The target is a TetR family transcriptional regulator from Bacillota.

Target sequence: MSNDMLTIINENYKKQDSEEEIEGLTILLDGTIKQLFDKIRVEKNYKDNNEVLRDIVFAGVNSIIKNSN

Starting antibody Fv, numbered sequentially along each chain: VH: QVQLQQSGPGLVKPSQTLSLTCGISGDSINKLLATDNWLRQSPSRGLEWLGRTYYNSKWYNDYAVSMKSRITINPDTSRNQFSLQLNSVTPEDTAVYYCARLTKKITKEKSTVDVVWGRGTLVTVSS VL: QSVLTQPPSASGTPGQRVTISCSGSSSNIGLSTVNWYQQVPGKPPKLLIYYNDKRPSGVSDRFSGSKSGTSASLAISGLQSEDEADYYCEASDISQRTVVFGGGTKLTVL

Here is the predicted structure of the unmutated complex.
């Protein structure tokens, strides 16, 4: 009933010597999300899940901006 | 120690709105890593997931594809409960309705899942 | 109807090992982890297995889960009369962002 859930922890970090904050997002790799990351990492020969996350983010951005057009 | 208490009418007329409530004791409804679900069960359809509500920086809802046009699930933090509203019911909506809370516990040593269920509420849709 | 396919019934004698299958597709079991639920007649379901093969606290190690390809399996070893119940598998459909269940398997202990 929550295997597909992506839990995101939102935290703010202060920019150097300013009042400006930088948003940080942490995802939890558990359940189905962990299984998907592990599957991609093994099948596509990534070194670690950091590299998997990097490519997922850029692929997702490209897909959303192109809107499949 | 988490318990769920269901309430709502057991008889609803066709075309009306089915309305149920699930109270949560022993835990806060807006707890991170928790999801609050509605399900139903009938002899002909078996066990069906209807939808969920959960808090992650804001409130989110997800609904079963077949239910999206008729269903609403609302959290109520002041009463620590969540509701189900199902519009335009027919006799095919007759079922035992369950609420269920899934909670994840994540520590540096392990990650576990637990599910607590309400007792179920038989709702009959009939003239 | 049920998206995941389970046999409608299964049976065994006390002490035997019984398995219950759950067949899905590439968009659900192929990508999602699988949960299993036990339902004793007259009671709500109870979580039995989560994340394919993990047991919640208080669930006997006689229960085990596995997953391969687009199918999952629940195994019950040392069958006991109290294991007589309905068993359901559950997964997410990743493409539709929904939760799907099997049709249930009624286990009879002979």
């Amino acid at each position: 009933m929550s295997n597909d859930m992506l839990t995101i922890i939102n935290e703010n970090y202060k920019k150097q010597d300013s009042e400006e904050e930088i948003e940080g997002l942490t995802i939890l790799l558990d359940g189905t999300i962990k299984q998907l990351f592990d599957k991609i990492r093994v099948e596509k020969n990534y070194k670690d899940n950091n590299e998997v996350l990097r490519d997922i983010v850029f692929a997702g951005v490209n897909s959303i901006i192109k809107n499949s057009n | 120690q988490v318990q769920l208490q269901q309430s709502g009418p057991g008889l609803v007329k066709p075309s009306q709105t089915l309305s149920l409530t699930c109270g949560i004791s022993g835990d806060s409804i807006n707890k991170l890593l928790a999801t609050d679900n509605w399900l139903r069960q009938s002899p002909s359809r078996g066990l069906e997931w209807l939808g969920r509500t959960y808090y992650n920086s804001k409130w989110y809802n997800d609904y079963a594809v077949s239910m999206k046009s008729r269903i609403t699930i609302n959290p109520d933090t002041s009463r620590n409960q969540f509701s189900l509203q199902l519009n335009s019911v027919t006799p095919e909506d007759t079922a035992v309705y369950y609420c269920a809370r899934l909670t994840k516990k994540i520590t540096k040593e392990k990650s576990t899942v637990d599910v607590v269920w309400g007792r179920g509420t038989l709702v009959t849709v009939s003239s | 109807q049920s998206v995941l396919t389970q046999p409608p019934s299964a049976s065994g004698t006390p002490g035997q090992r019984v398995t219950i299958s759950c067949s899905g597709s590439s968009s659900n079991i192929g990508l999602s982890t699988v949960n299993w639920y036990q339902q004793v007649p007259g009671k709500p379901p109870k979580l039995l297995i989560y994340y394919n093969d993990k047991r919640p606290s208080g669930v006997s190690d006689r229960f085990s889960g596995s997953k391969s390809g687009t199918s999952a399996s629940l195994a019950i070893s040392g069958l006991q009369s109290e294991d007589e119940a309905d068993y359901y598998c559950e997964a997410s459909d990743i493409s539709q962002r929904t939760v799907v269940f099997g049709g249930g398997t009624k286990l009879t202990v002979l």

All structures and effects of sequence changes here are computed predictions, not measurements.

Is a gain, a loss or no change predicted from heavy-chain p.Thr35Val/light-chain p.Ile94Phe? In the starting design, the first parent sequence, Thr35 in CDR-H1 rests against target Met5, while Ile94 in CDR-L3 only grazes target Asp4 and Thr32.

Result: No real change, and the parent sequence stays. Val35 keeps the Met5 contact, and Phe94 lies more fully against Asp4 and Thr32. Light-chain Asn35 loses its hydrogen bond to target Asn3, so small gains and losses may cancel.

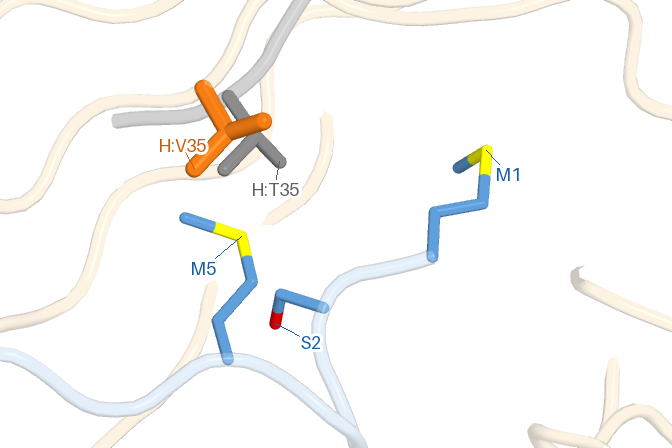
Heavy-chain p.Thr35Val near target Met1, Ser2 and Met5, with the old side chain gray, the new one orange and target residues blue. Here and below, any dashes link polar atoms that lie close in one sampled model; the text follows the consensus of the predictions, so the two can differ.

Would light-chain p.Val34His tighten or loosen the predicted grip on the target? Val34, in CDR-L1, just brushes target Asn3.

Result: Neither, likely, so the change is dropped. His34 is equally marginal, which suggests that its polar ring finds no useful partner.

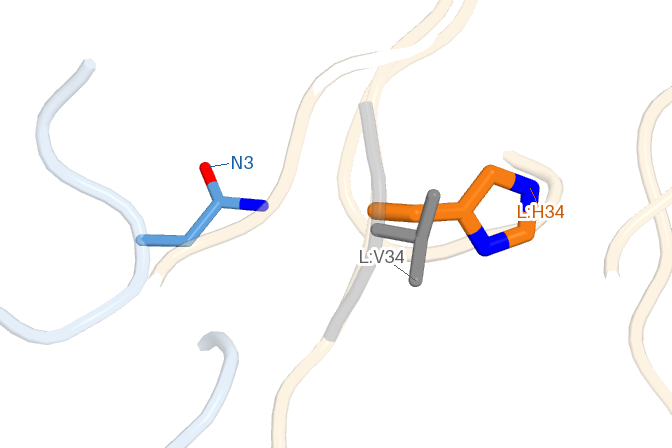
Light-chain p.Val34His beside target Asn3.

Is the light-chain p.Tyr51His mutant expected to bind the target worse? Tyr51, in CDR-L2, lies against target Gly31.

Result: No, about equally, and the parent sequence is kept. His51 covers Gly31 too. Glycine leaves its backbone exposed, and either flat ring can probably lie against it.

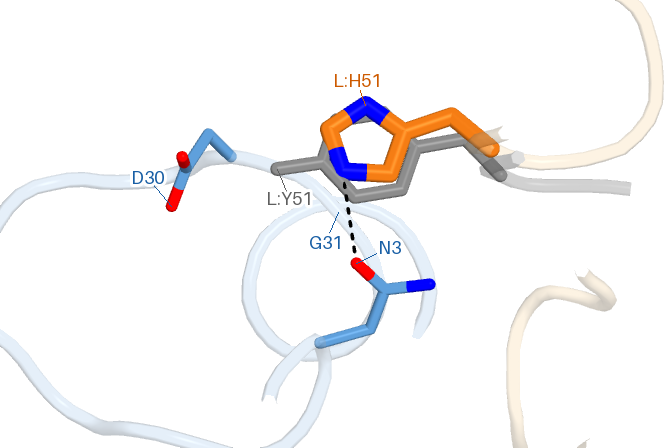
Light-chain p.Tyr51His with target Asn3, Asp30 and Gly31.

Does light-chain p.Leu31Val/p.Ser32Gly compromise predicted recognition of the target? Both CDR-L1 residues hydrogen-bond to target Gln35 through their backbones. Leu31 also touches target Leu36, and Ser32 hydrogen-bonds to target Thr32.

Result: Yes, recognition is compromised, and the mutant is set aside. Val31 still reaches Leu36, but all those hydrogen bonds disappear, as do the ones from light-chain Thr33 to target Thr32. A branched valine beside a flexible glycine may unsettle the loop's fit to this helix, though their effects cannot be separated.

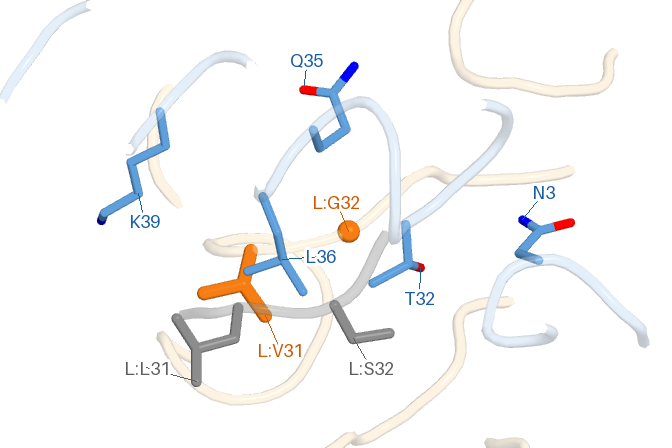
Light-chain p.Leu31Val/p.Ser32Gly with target Thr32, Gln35 and Leu36.

What does heavy-chain p.Leu102Arg do to the predicted affinity? Leu102, in CDR-H3, sits against target Met1 and Ser2.

Result: Lowers it sharply, so Leu102 stays. The model cannot place the mutant on the target with confidence. A long, positively charged side chain probably suits the close quarters around Met1 poorly.

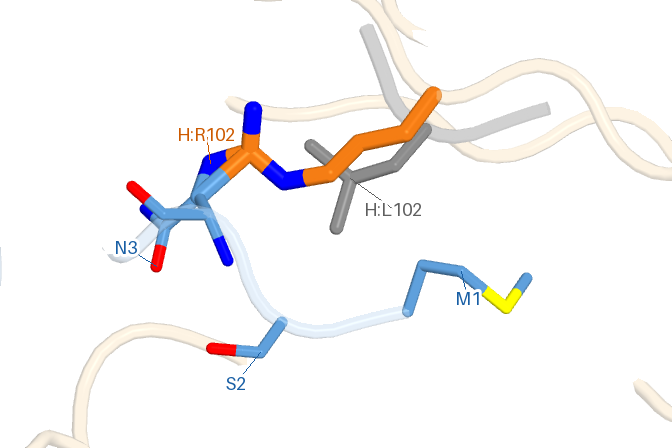
Heavy-chain p.Leu102Arg with target Met1, Ser2 and Asn3.

Could heavy-chain p.Lys58Arg/p.Asp114Ser boost predicted binding? Neither Lys58 in CDR-H2 nor Asp114 in CDR-H3 touches the target consistently.

Result: No, binding likely stays level, and neither change is kept. The new residues also lack lasting contacts, so they presumably lie too far out to matter.

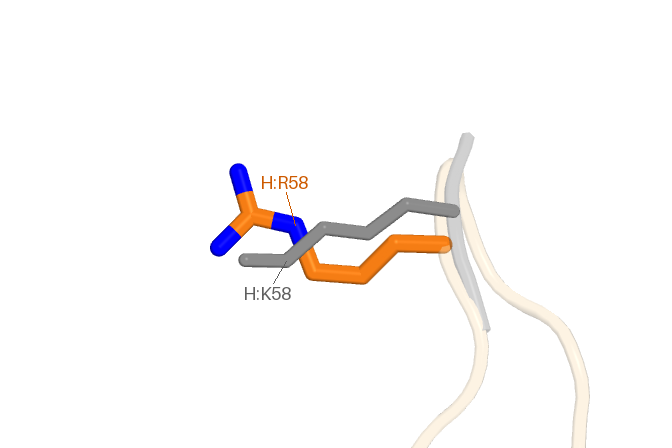
Heavy-chain p.Lys58Arg, with no target residue near enough to draw.

Does the model predict a gain, a loss or no change from heavy-chain p.Asn56Gly/light-chain p.Asn35Gln? Asn56, in CDR-H2, hydrogen-bonds to the backbone of target Ile8, in a strand. Asn35, in CDR-L1, hydrogen-bonds to target Asn3.

Result: A loss, and the parent sequence stands. Gln35 still bonds to Asn3, but Gly56 has no side chain to reach Ile8, and light-chain Thr33 loses its backbone bond to Asn3. New CDR-H3 contacts with target Leu28 and Asp30 apparently do not compensate. Either change could be responsible.

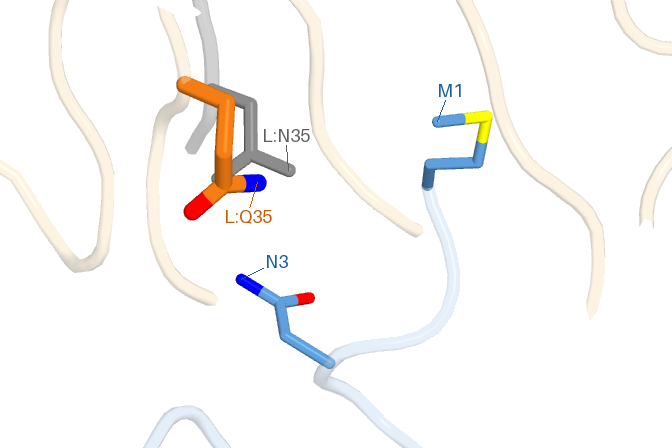
Light-chain p.Asn35Gln with target Met1 and Asn3.

Would heavy-chain p.Leu102Tyr tighten or loosen the modelled grip? Leu102 touches target Met1 and Ser2 but has no side-chain group for hydrogen bonding.

Result: Tighten it, and this mutant becomes the parent sequence. Tyr102 keeps those contacts and hydrogen-bonds to the backbone of target Ser2 and Asn3 and to the Asn3 side chain. Heavy-chain Thr35 and Arg52 also gain bonds to Ser2. Tyrosine seems to suit this target loop by pairing a broad, uncharged ring with a hydroxyl.

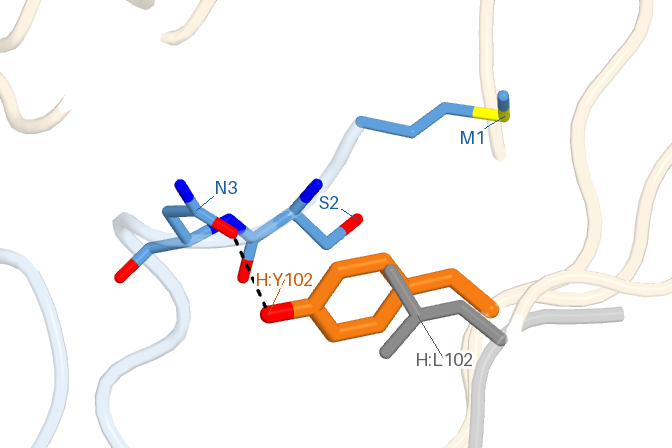
Heavy-chain p.Leu102Tyr with target Met1, Ser2 and Asn3.

Is the light-chain p.Tyr51Thr/p.Arg97Glu mutant predicted to bind worse? Tyr51 now contacts target Asn3 as well as Gly31, and Arg97 in CDR-L3 grazes target Asp4.

Result: Yes, worse, so both changes are discarded. Thr51 scarcely reaches its neighbors, Glu97 has no lasting contact, and heavy-chain Tyr102 loses its bonds to the target backbone. Removing the ring or placing a negative charge near Asp4 could each contribute.

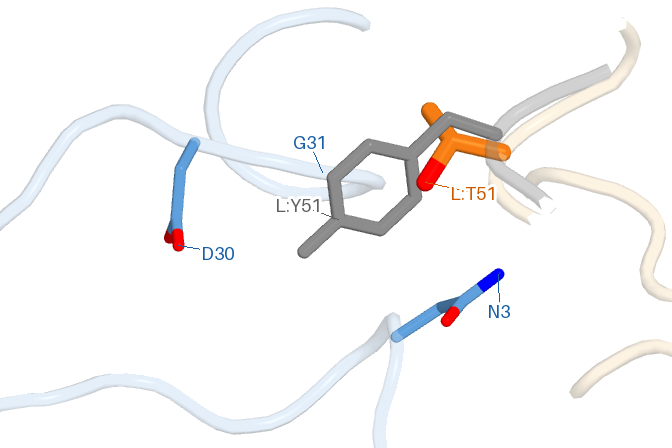
Light-chain p.Tyr51Thr with target Asn3, Asp30 and Gly31.

Does heavy-chain p.Tyr102Lys compromise recognition in the model? Tyr102 rests on target Met1 and Ser2 and hydrogen-bonds to Ser2 and Asn3.

Result: Yes, severely, and Tyr102 stays. As with arginine, no reliable binding arrangement emerges. Together these mutants suggest that the position rejects a flexible, positively charged side chain, even one able to donate hydrogen bonds.

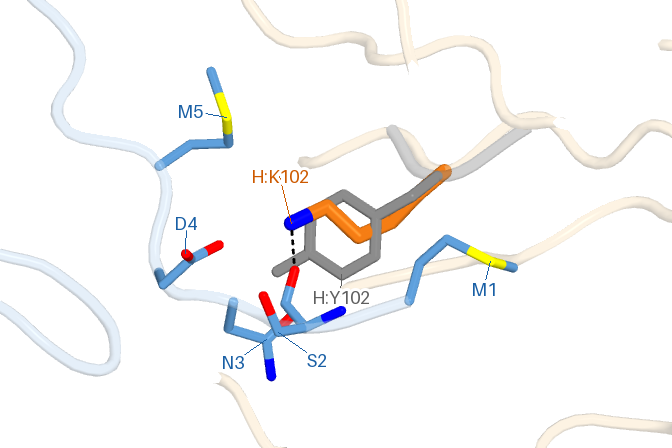
Heavy-chain p.Tyr102Lys with target residues Met1 through Met5.

What does heavy-chain p.Thr35Ile/p.Tyr102Leu do to the computed affinity? Thr35 touches target Ser2 and Met5 and hydrogen-bonds to Ser2, while Tyr102 covers target Met1 and bonds to Ser2 and Asn3.

Result: Lowers it, and the parent sequence is retained. Ile35 still touches Ser2 and Met5, and Leu102 touches Ser2, but neither makes a hydrogen bond. Undoing the earlier tyrosine gain could explain the loss, so the cost of Ile35 itself is unknown.

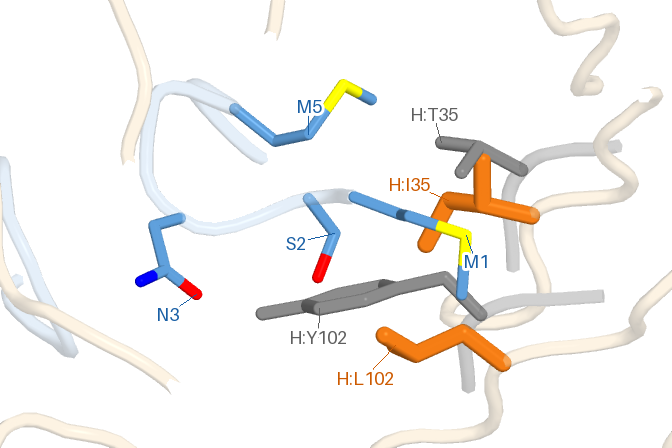
Heavy-chain p.Thr35Ile/p.Tyr102Leu with target Met1, Ser2, Asn3 and Met5.

Could light-chain p.Tyr51Arg boost predicted binding? Tyr51 lies against target Asn3 and Gly31, next to the acidic Asp30.

Result: No, it likely reduces binding greatly, and the change is rejected. Arg51 forms a salt bridge with Asp30 and still touches Gly31, but it loses Asn3, and heavy-chain Tyr102 loses its hydrogen bonds to Ser2 and Asn3. The new charge pair seems to come at the expense of a more valuable network.

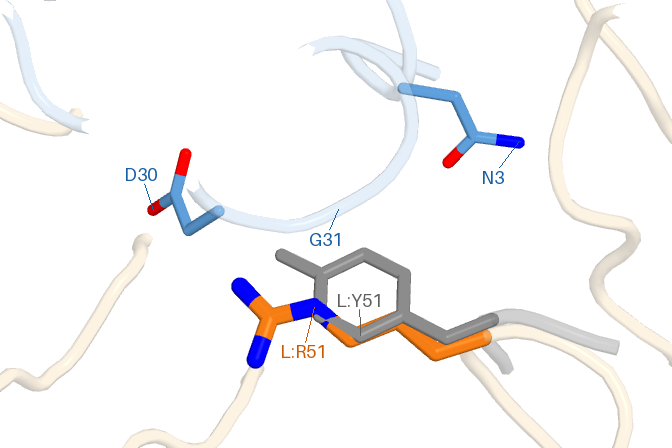
Light-chain p.Tyr51Arg with target Asn3, Asp30 and Gly31.

Is a gain, a loss or no change expected from heavy-chain p.Asn37Ser/p.Arg52His? Asn37, in CDR-H1, touches target Met1. Arg52, in CDR-H2, hydrogen-bonds to the Met1 backbone and to target Ser2, and forms a salt bridge with target Asp4.

Result: A large loss, so the parent sequence stays. Ser37 hardly reaches Met1, and His52 merely leans on Ser2, without the hydrogen bonds or salt bridge. Both side chains are shorter, which probably leaves the target's N-terminus poorly held, though each one's share is unclear.

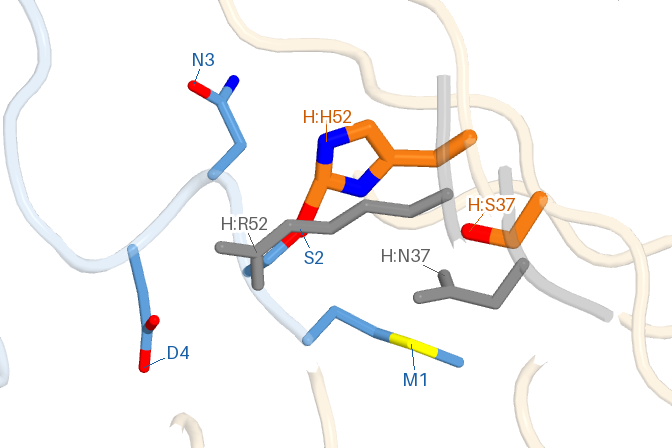
Heavy-chain p.Asn37Ser/p.Arg52His with target Met1, Ser2, Asn3 and Asp4.

Would heavy-chain p.Val115Ile/light-chain p.Ile94Phe tighten or loosen the predicted grip? Val115, in CDR-H3, skims target Met1, and Ile94 now rests on target Leu36.

Result: Loosen it, and neither change is carried forward. Ile115 presses on Met1 and Phe94 spans target Thr32 and Leu36, yet heavy-chain Arg52 loses its bond to target Ser2. Extra bulk may nudge the target out of place. Phe94 appeared earlier in a neutral pair, but with a different parent sequence, so the cause remains open.

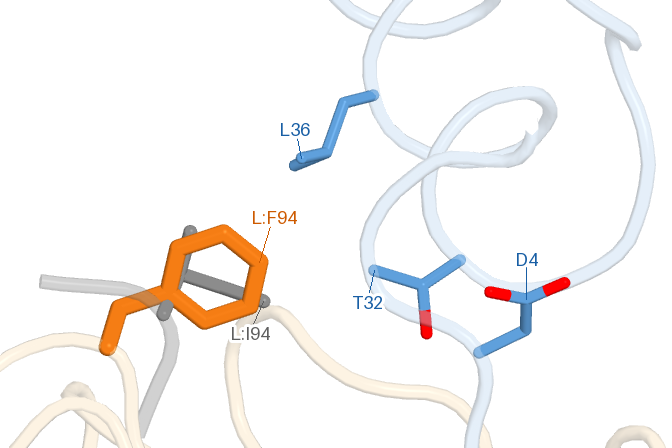
Light-chain p.Ile94Phe with target Asp4, Thr32 and Leu36.

Is the heavy-chain p.Arg52Asn mutant expected to bind worse? Arg52 links target Met1, Ser2 and Asp4 through hydrogen bonds and a salt bridge.

Result: Yes, worse, and Arg52 stays. Asn52 makes only glancing contact with Ser2, and heavy-chain Leu32 and Leu33 part from target Thr7. This single change suggests that arginine's reach and charge matter here, consistent with the histidine mutant.

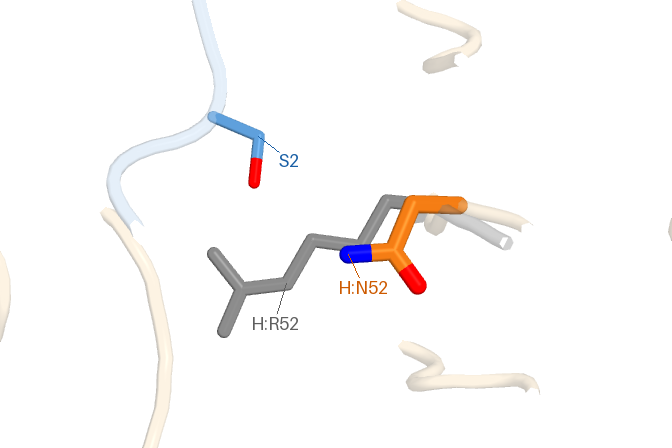
Heavy-chain p.Arg52Asn near target Ser2, with the old binder laid onto the new pose.

Does heavy-chain p.Tyr102His compromise predicted recognition? Tyr102 lies over target Met1 and Ser2, with hydrogen bonds to Ser2 and Asn3.

Result: Yes, recognition is compromised, so tyrosine is retained. His102 touches and hydrogen-bonds to Met1 and Ser2 but no longer bonds to Asn3, and heavy-chain Arg52 loses its bond to Ser2. A polar ring alone seems insufficient, and tyrosine's longer reach may be the difference.

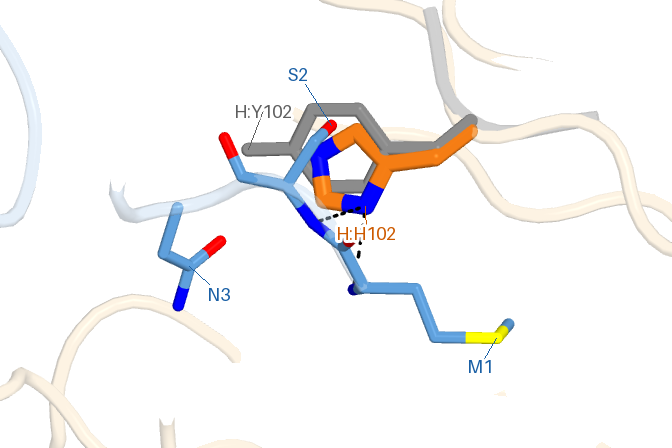
Heavy-chain p.Tyr102His with target Met1, Ser2 and Asn3.

What does heavy-chain p.Leu33Val do to the predicted affinity? Leu33, in CDR-H1, sits against target Thr7.

Result: Nothing meaningful; affinity holds steady, and the parent sequence is unchanged. The shorter Val33 only brushes target Met5 and Thr7, suggesting that this contact contributes little.

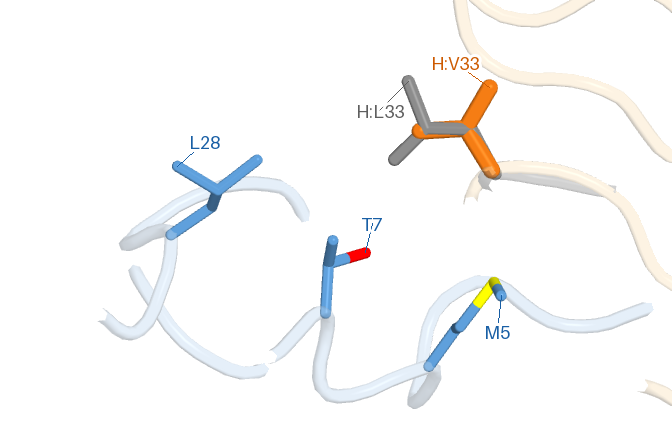
Heavy-chain p.Leu33Val with target Met5, Thr7 and Leu28.

Could heavy-chain p.Thr35Ser/light-chain p.Val99Ser boost modelled binding? Thr35 hydrogen-bonds to target Ser2 and touches Ser2 and Met5. Val99, in CDR-L3, lies against target Met1.

Result: Yes, it likely boosts binding, and both changes are carried forward. Ser35 keeps the hydrogen bond but gives up the packing, and Ser99 only skims Met1. Heavy-chain Tyr54 and Tyr102 now touch Met5, and heavy-chain Lys104 bonds to its backbone. Smaller side chains may let the target settle differently, but neither change can be credited alone.

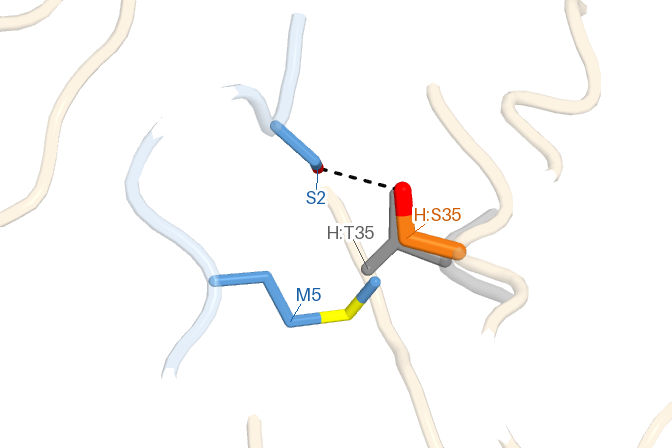
Heavy-chain p.Thr35Ser with target Ser2 and Met5.

The best design overall carries heavy-chain p.Thr35Ser/p.Leu102Tyr and light-chain p.Val99Ser. It is predicted to bind far better than the starting design, with moderate confidence in the modelled interface.

Final sequence: VH: QVQLQQSGPGLVKPSQTLSLTCGISGDSINKLLASDNWLRQSPSRGLEWLGRTYYNSKWYNDYAVSMKSRITINPDTSRNQFSLQLNSVTPEDTAVYYCARYTKKITKEKSTVDVVWGRGTLVTVSS VL: QSVLTQPPSASGTPGQRVTISCSGSSSNIGLSTVNWYQQVPGKPPKLLIYYNDKRPSGVSDRFSGSKSGTSASLAISGLQSEDEADYYCEASDISQRTSVFGGGTKLTVL

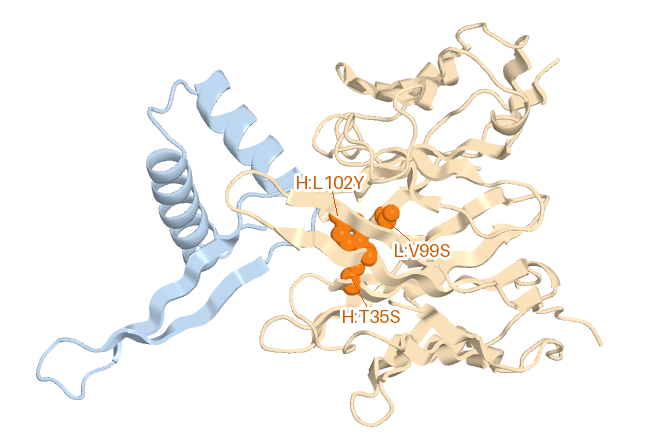
The whole final complex, with the target pale blue, the binder pale orange and side chains that differ from the start as orange spheres.

The predictions favor a binder that encloses the target's Met1 between its two chains and supplies hydrogen bonds to the polar residues that follow. Heavy-chain position 102 does best with tyrosine, which combines packing with bonds reaching target Asn3. Heavy-chain position 52 favors a long, positive arginine that spans target Met1, Ser2 and Asp4. Serines at heavy-chain 35 and light-chain 99 are favored as a pair.

Around this core, the predictions support keeping light-chain Leu31 and Ser32 against the target helix at Thr32, Gln35 and Leu36, and a flat ring at light-chain 51 over target Gly31. Heavy-chain Asn56 and Lys104 hold the backbone of target Ile8 and the charge of target Asp30, respectively, though neither was tested alone.

The predictions disfavor positive charge at heavy-chain 102, shorter side chains at heavy-chain 52, and arginine at light-chain 51 despite its salt bridge. Added bulk or a new contact brings no predicted benefit in these mutants when it costs hydrogen bonds around target Ser2 and Asn3.